Designing a minibinder against a Spiroplasma EIIA domain

The surface this binder covers is built mostly from loops, with strands and short helices alongside. It displays a proline, aromatic rings and a valine among charged and polar side chains. It belongs to a PTS EIIA type-1 domain-containing protein from Spiroplasma clarkii, and the sequence used may be just one domain of it.

The target: MSNFEIFSPCDLKILSTTIHKVTNKTILKIVFTPLNEKFQIPLDGVVSVIKPFNYYYEISNKKNNVSVNLTIGEESEQAFGVGFDMKVVVGQPVSVGDRLLTIDKEELANSIKSLNSILEIIVDDDLKIDFAKLKLQKEYLSGEQII

The starting binder, 94 residues long: SNIDFSDITEDMSAEEIIEALKKKIEKTDTEGVSGEYDNANGGGKLTDEEIERARKKLQSMPDEEFKRFIIKLIKKQKGLFLQYFIVHMYEPKQ

This is the structural model for those sequences.
């Protein structure tokens, strides 16, 4: 059983999932479309990376050797940060449910390719988590447990 | 060092804004600009592909659309994003 919990960052509909391995880690990649505009922290940890223009976030939980990456939208650099209202900073300790950002879907519909987004869940292989056995729902409400 | 955008206002024409931005880019090339945004983001940066897509989008904007875009960024206090664009998307080739 996992030593960590991952919660849905928003209301969302899952479009696809894939699992792949990299050196010493396994990654569950969830492609989704957000159904609302408010995103919350999906994993207790520390905000470790934010890309320019505020469409990409990494949150690291070193205690449990798990991290998440969240990419909001496709080709989202083309919004130049307009429509991404960041609520965190790099280095900030965060808890599940804390506000991560809000987006302006109307603005983004005119600037980026799509709102299709990516949640990546990265676990150390030593945790021996078998993502292939997860039964994921098609939709989640914000704050619902995914793992 | 941060680039100062306080001289760009809504009262300026699109042409005046474009010229002001060109002057800031020229100053950036000669004086250098620290990667303050990169340092604050824990190493987060755009990929080469993302930079190229963003550059192409900006180059394709009609001047009045470009003006509205620049003014929007300044009004939303997104000066660091505008600086990132200038540093990474307008550097001349060597």
């Amino acid at each position: 059983m996992s030593n960590f919990e991952i919660f849905s960052p928003c209301d969302l509909k899952i479009l696809s999932t894939t699992i792949h391995k990299v050196t010493n880690k396994t990654i569950l990649k969830i492609v989704f479309t957000p159904l609302n505009e408010k995103f919350q922290i999906p994993l207790d940890g520390v905000v470790s990376v934010i890309k320019p223009f505020n469409y990409y976030y990494e949150i690291s939980n070193k205690k449990n050797n798990v991290s998440v990456n969240l990419t909001i939208g496709e080709e989202s650099e083309q919004a130049f940060g307009v429509g991404f209202d960041m609520k965190v900073v790099v280095g900030q300790p965060v808890s599940v449910g804390d506000r991560l950002l809000t987006i302006d879907k109307e603005e983004l519909a005119n600037s980026i390719k799509s709102l299709n987004s990516i949640l990546e869940i990265i676990v150390d292989d030593d945790l021996k988590i078998d993502f292939a056995k997860l039964k994921l729902q098609k939709e989640y409400l914000s704050g619902e447990q995914i793992i | 060092s941060n680039i100062d955008f306080s001289d760009i206002t809504e009262d300026m024409s699109a042409e005046e804004i474009i010229e002001a931005l060109k002057k800031k880019i020229e100053k950036t090339d000669t004086e250098g600009v620290s990667g303050e945004y990169d340092n604050a983001n824990g190493g987060g940066k755009l990929t080469d592909e993302e930079i190229e897509r963003a550059r192409k989008k900006l180059q394709s904007m009609p001047d009045e659309e470009f003006k509205r875009f620049i003014i929007k960024l300044i009004k939303k206090q997104k000066g660091l994003f505008l600086q990132y664009f200038i540093v990474h998307m307008y550097e001349p080739k060597q």

All structures and changes in binding here are computed, not measured. Each step makes replacements in the parent, the best design so far, and is compared with it. Replacements are always in the binder.

Step 1 is N41V+K45Y+R53N+K57N. In the parent, Asn41 forms a backbone hydrogen bond with target Ile50, and Lys45 only grazes the target. Arg53 forms salt bridges with target Glu75 and Glu77, while Lys57 bonds to the backbone of target Gln78 and Ser111. Does this variant enhance binding?

Result: No, predicted binding falls, and the parent stays. Val41 rests on target Pro52 without the backbone bond, and both new asparagines bond to target Gln78. Short, neutral side chains cannot replace the salt bridges, which may explain part of the loss.

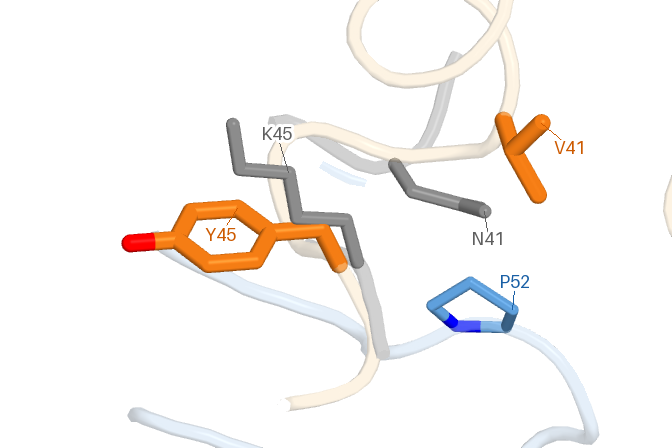
N41V and K45Y near target Pro52, with the old binder laid onto the new pose; in close-ups, old side chains are gray, new ones orange and target residues blue. Each close-up shows one of several predicted models, with close polar atoms joined by dashes; only those that persist from model to model count as bonds in the text.

Step 2 is T47W+E50V+R53L+F69I. Binder Glu50 pairs with target Lys51 and hydrogen-bonds to target Tyr55, Arg53 holds the glutamates, Phe69 lies against target Phe80, and Thr47 hardly makes contact. Is complex formation favoured or disfavoured?

Result: Strongly disfavoured in the prediction, so the parent is kept. The binder shifts, with Trp47 on target Lys51 and Pro52 and Val50 on target Phe53 and Tyr55. This nonpolar contact apparently cannot make up for the lost charge pairs.

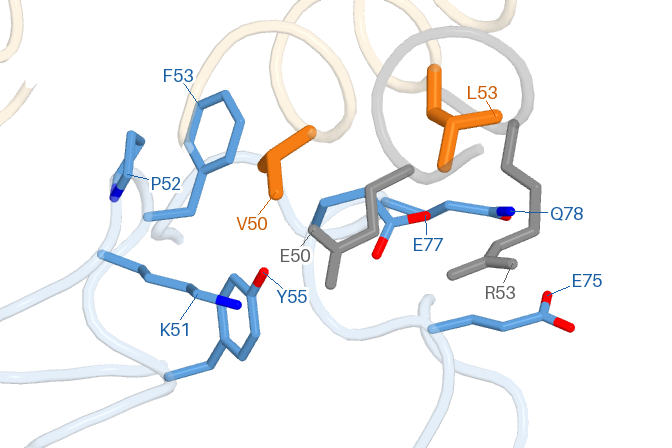
E50V and R53L with target Lys51, Tyr55, Glu75 and Glu77.

Step 3 is A40S+E50R+L58F+F69D. Binder Ala40 brushes target Val90, Glu50 pairs with target Lys51, and Leu58 and Phe69 both touch target Phe80. Do these replacements affect how the binder binds?

Result: They seem to: predicted binding weakens greatly, and the variant is dropped. It has no reliable pose from which to read contacts. Putting arginine opposite the target's lysine is one plausible problem.

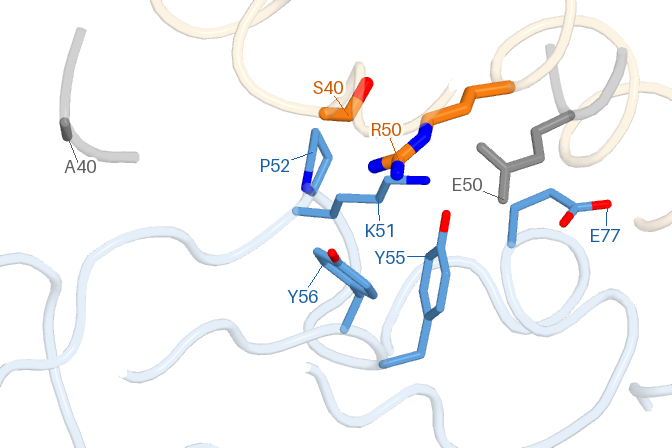
E50R and A40S laid onto the parent's pose, with target Lys51, Tyr55 and Glu77.

Step 4 is F69K+H88Y. Binder Phe69 sits on target Phe80, and His88 has no lasting contact. Does this variant enhance binding?

Result: Yes, predicted binding improves, making this the parent. Lys69 lies along target Val82, pairs with Glu107 and hydrogen-bonds to Ser111, while binder Met61 now covers target Phe80. Lysine's hydrocarbon stem and charged tip seem to suit this mixed patch. Tyr88 makes no consistent contact, though its share is not isolated.

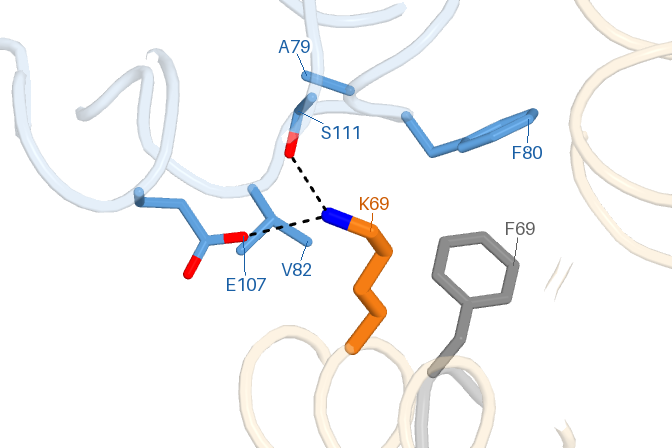
F69K with target Phe80, Val82, Glu107 and Ser111.

Step 5 is R53K+K78S+F85H+Y88L. Binder Arg53 bridges target Glu75 and Glu77, Lys78 skims target Asn54, Phe85 touches target Phe80, and Tyr88 has no regular partner. Is complex formation favoured or disfavoured?

Result: Neither; the prediction is about the same, and the parent stays. Lys53 keeps the salt bridge to target Glu75, and His85 settles on target Pro52 and Phe53. Retaining a positive charge and a ring may be enough here.

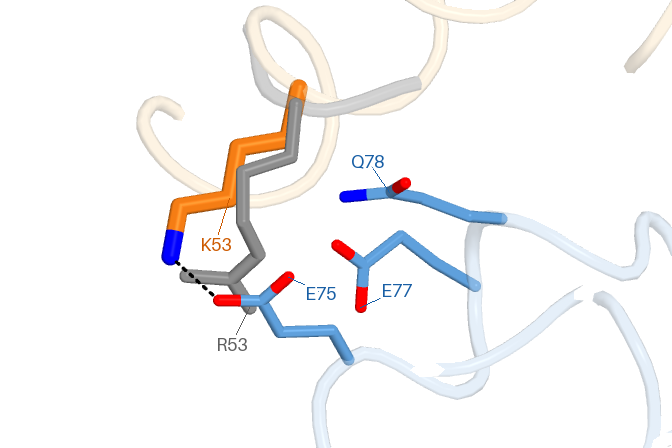
R53K with target Glu75, Glu77 and Gln78.

Step 6 is N41T+Y84I. Binder Asn41 bonds to target Ile50, and Tyr84 rests on target Pro52 and Phe53. Does this pair affect binding?

Result: It doesn't appear to in the model, so the parent is unchanged. Thr41 preserves the backbone bond and adds contact with target Pro52, while Ile84 still touches Phe53. A bond between backbones need not depend on one particular side chain.

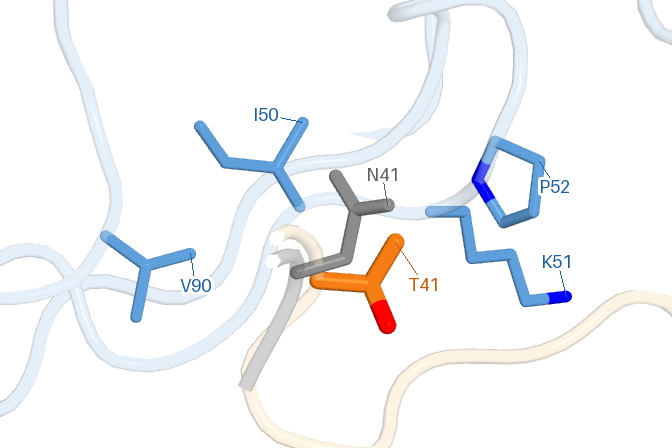
N41T with target Ile50, Lys51, Pro52 and Val90.

Step 7 is L46G+K78L. Binder Leu46 nestles against target Pro52, Phe53 and Tyr55, while Lys78 is only just in reach of target Asn54. Does this variant enhance binding?

Result: No, predicted binding drops sharply, and the parent stands. Gly46 scarcely reaches the target, and Leu78 has no stable contact. Glycine probably leaves the nonpolar cluster uncovered and loosens the binder's loop.

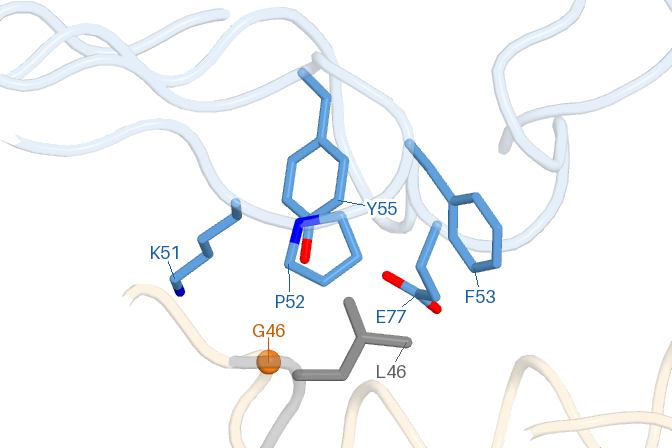
L46G with target Pro52, Phe53 and Tyr55.

Step 8 is F81N+E91M. Binder Phe81 contacts target Pro52, Phe53, Asn54 and Gly81, whereas Glu91 has no steady partner. Is complex formation favoured or disfavoured?

Result: Favoured, as computed, and this becomes the parent. Asn81 touches target Phe53 and hydrogen-bonds to its backbone. Binder Tyr88 now reaches target Pro52, and Met89 reaches target Phe80. The smaller residue may let this helix seat differently, although Met91 could contribute without direct contact.

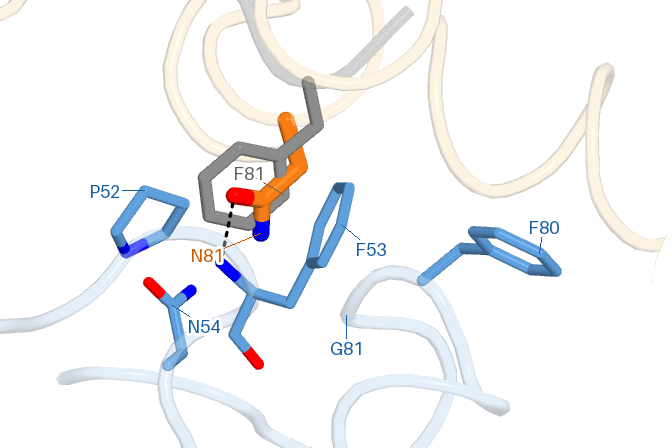
F81N with target Pro52, Phe53, Asn54 and Gly81.

Step 9 is E50F+R53N. Binder Glu50 engages target Lys51 and Tyr55, and Arg53 engages target Glu75 and Glu77. Does this pair affect binding?

Result: It seems to: modelled binding is far weaker, and the parent is retained. Phe50 lies on target Phe53 and Glu77, Asn53 has no lasting contact, and the backbone bond to target Ile50 disappears. The charge pairs probably help position the neighbouring loop too.

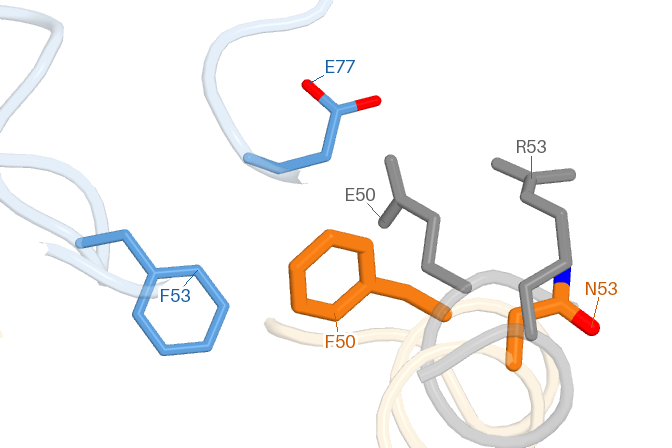
E50F and R53N near target Phe53 and Glu77, with the old binder laid onto the new pose.

Step 10 is I8V+A54M+R68Y+P92L. Binder Ala54 touches target Phe80, and Arg68 pairs with target Glu107. Ile8 and Pro92 make no consistent contact. Does this variant enhance binding?

Result: Yes, binding is predicted to improve, and the variant takes over as parent. Met54 spans target Phe53, Glu77 and Phe80, while Tyr68 leans on target Glu107 and hydrogen-bonds to it. Flexible methionine plausibly fills space between the rings, but the credit belongs to the whole set.

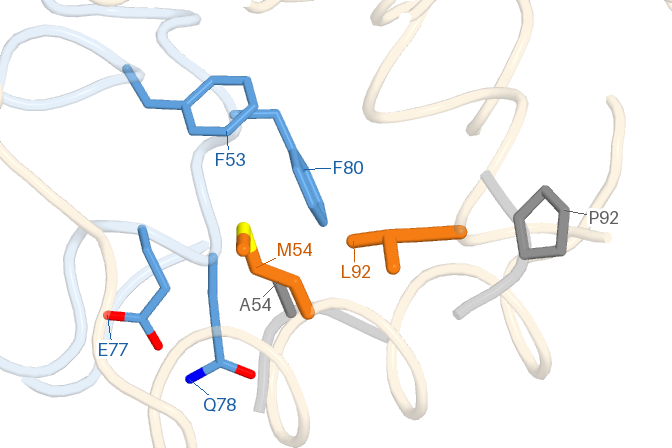
A54M and P92L, shown with target Phe53, Glu77, Gln78 and Phe80.

Step 11 is N41G+L46A+R53N+Y68S. Binder Asn41 bonds to target Ile50, Leu46 covers the target's Pro52 cluster, Arg53 bridges the glutamates, and Tyr68 holds target Glu107. Is complex formation favoured or disfavoured?

Result: Heavily disfavoured in the model, so the parent stays. Gly41 and Ala46 hardly touch the target, and Ser68 loses Glu107. Asn53 hydrogen-bonds to target Glu77 but carries no charge. Shortening all these side chains likely strips away too much contact.

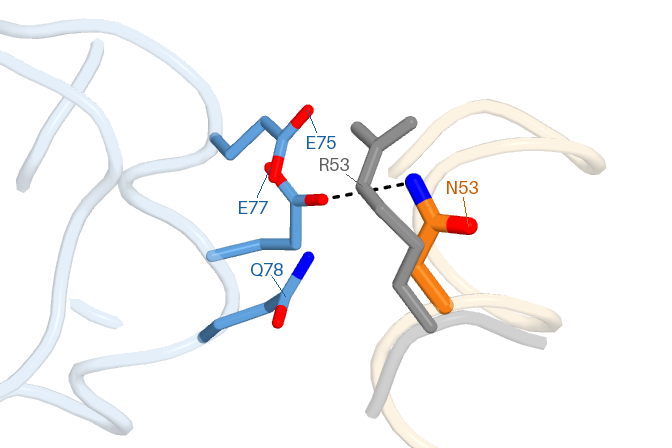
R53N with target Glu75, Glu77 and Gln78.

Step 12 is Y37L+F85I. Binder Tyr37 rests on target Pro52, and Phe85 on target Pro52, Phe53 and Asn54. Does this pair affect binding?

Result: It seems to: predicted binding weakens, and the pair is set aside. Leu37 still touches target Pro52, but Ile85 keeps only Phe53, which binder Met89 no longer reaches. Flat rings may cover this loop better than branched side chains.

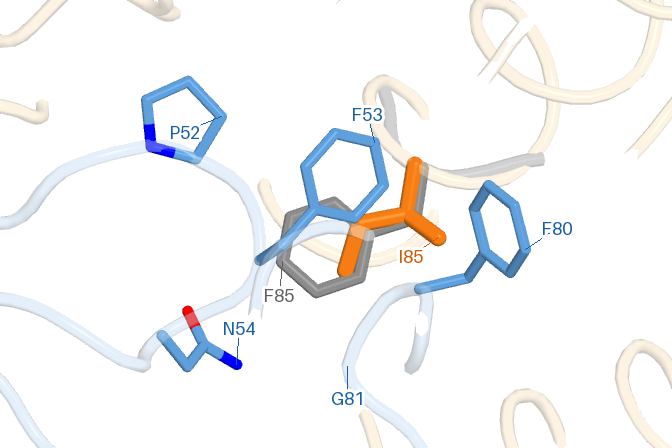
F85I with target Pro52, Phe53 and Asn54.

Step 13 is Y37N+L46I. Binder Tyr37 and Leu46 share target Pro52, and Leu46 also meets target Phe53 and Tyr55. Does this variant enhance binding?

Result: No, computed binding declines, leaving the parent in place. Asn37 loses steady contact, and Ile46 misses target Tyr55. Isoleucine matches leucine in size but branches nearer the backbone, so shape may matter here.

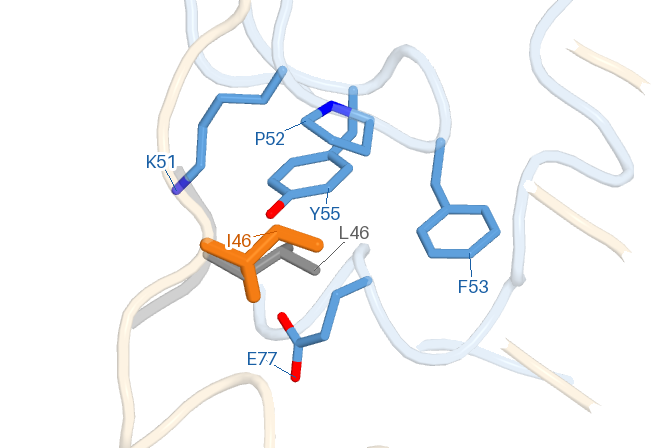
L46I with target Pro52, Phe53 and Tyr55.

Step 14 is L46Y+K57R. Binder Leu46 occupies that same cluster, and Lys57 bonds to the backbone of target Gln78 and Ser111. Is complex formation favoured or disfavoured?

Result: Disfavoured, by prediction, and the parent is kept. Tyr46 touches more of the target and bonds to the Pro52 backbone, but binder Glu50 loses its bond to target Tyr55. Arg57 lacks the lysine's hydrogen bonds. The added bulk seems to come at the expense of polar contacts.

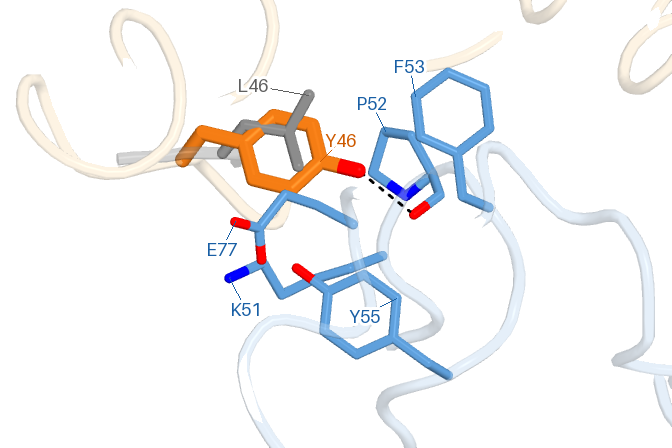
L46Y with target Lys51, Pro52, Phe53, Tyr55 and Glu77.

Step 15 is S34K+T47S+K76T+Y84F. Of these binder residues, only Tyr84 has a consistent contact, with target Pro52. Do the replacements affect binding?

Result: They don't appear to in the prediction, and the parent carries on. Phe84 keeps that contact and the others gain none, suggesting that the tyrosine's hydroxyl is dispensable.

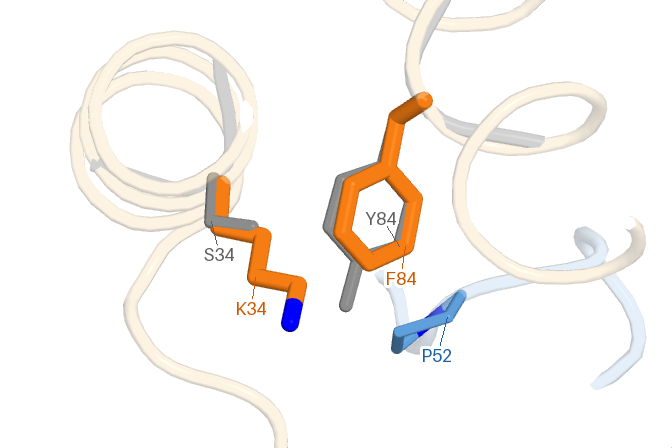
Y84F and S34K, shown with target Pro52.

Step 16 is Y37L+N41F+G42L+G44F. Binder Tyr37 touches target Pro52, Asn41 bonds to target Ile50, and both glycines pass lightly by target Val49. Does this variant enhance binding?

Result: No, expected binding is reduced, and the parent remains. Phe41 meets target Lys51 and Pro52, and Phe44 meets target Val49, Lys51 and Tyr56. However, Leu37 loses contact, and the backbone bonds to target Ile50 and Lys51 go. Large side chains may obstruct the close approach those bonds need.

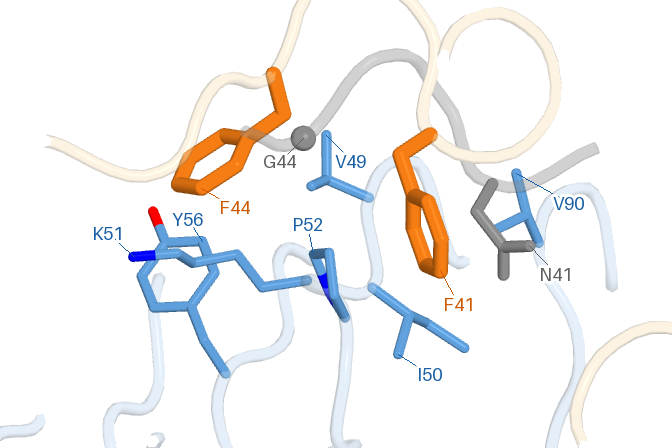
G44F and N41F with target Val49, Ile50, Lys51, Pro52 and Tyr56.

Step 17 is L46M+Y88W. Binder Leu46 contacts target Pro52, Phe53 and Tyr55, and Tyr88 now lies on Phe53. Is complex formation favoured or disfavoured?

Result: Strongly disfavoured, as modelled, so neither replacement is kept. Met46 trades target Tyr55 for Glu77, Trp88 stays on Phe53, and backbone bonds to target Ile50, Lys51 and Gln78 vanish. Either replacement could be unseating the binder; the contacts do not say which.

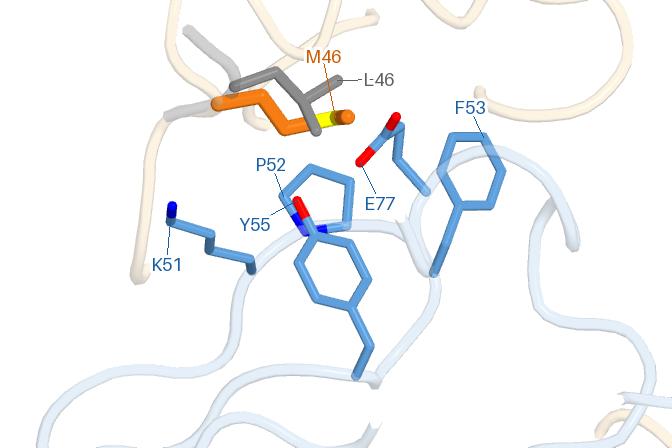
L46M with target Pro52, Phe53, Tyr55 and Glu77.

Step 18 is E10D+N39I+R53K+F85H. Binder Arg53 bridges the glutamates, Phe85 covers target Pro52, Phe53 and Asn54, and Glu10 and Asn39 have no regular partners. Does this set affect binding?

Result: It doesn't appear to; predicted binding is much the same, and the parent stays. Lys53 pairs with target Glu75, while His85 lies on target Pro52 and Phe53 and bonds to the Phe53 backbone. As in step 5, the charge and the ring survive.

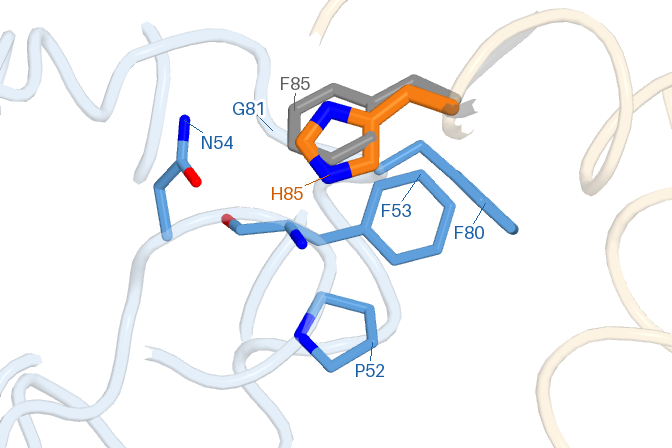
F85H with target Pro52, Phe53 and Asn54.

The best design is the one from step 10, carrying I8V+A54M+R68Y+F69K+F81N+H88Y+E91M+P92L. It is predicted to bind far better than the start, with a confidently modelled interface.

Its sequence: SNIDFSDVTEDMSAEEIIEALKKKIEKTDTEGVSGEYDNANGGGKLTDEEIERMRKKLQSMPDEEFKYKIIKLIKKQKGLNLQYFIVYMYMLKQ

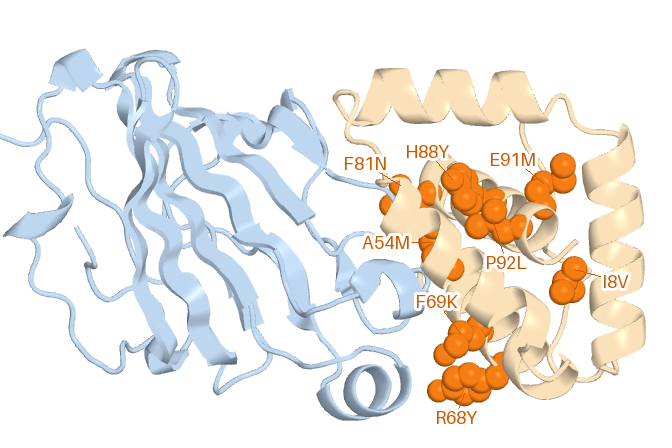
The final complex, with the target pale blue, the binder pale orange and side chains that differ from the start as orange spheres.

What does this target want? With the caution that replacements always came in groups, the predictions favour close nonpolar cover for the target's Pro52, Phe53, Tyr55 and Phe80. That means leucine at binder position 46, where every alternative accompanied a predicted loss, tyrosine at 37, and a ring at 85. Binder Met54, Leu58, Met61 and Met89 surround target Phe80, while position 84 is more forgiving.

Around this core, the predictions favour matched polar groups. Glutamate at binder position 50 serves target Lys51 and Tyr55, arginine or lysine at 53 serves target Glu75, and lysine at 57 reaches the target backbone. Binder Tyr68 and Lys69 suit target Glu107, and small, polar Asn81 belongs to one of the improving pairs. Asparagine or threonine at 41 preserves the backbone bond to target Ile50.

The changes to avoid, on these predictions, are removing the charges at binder positions 50 and 53, shrinking or reshaping Leu46, and crowding positions 41 to 44 with bulky side chains.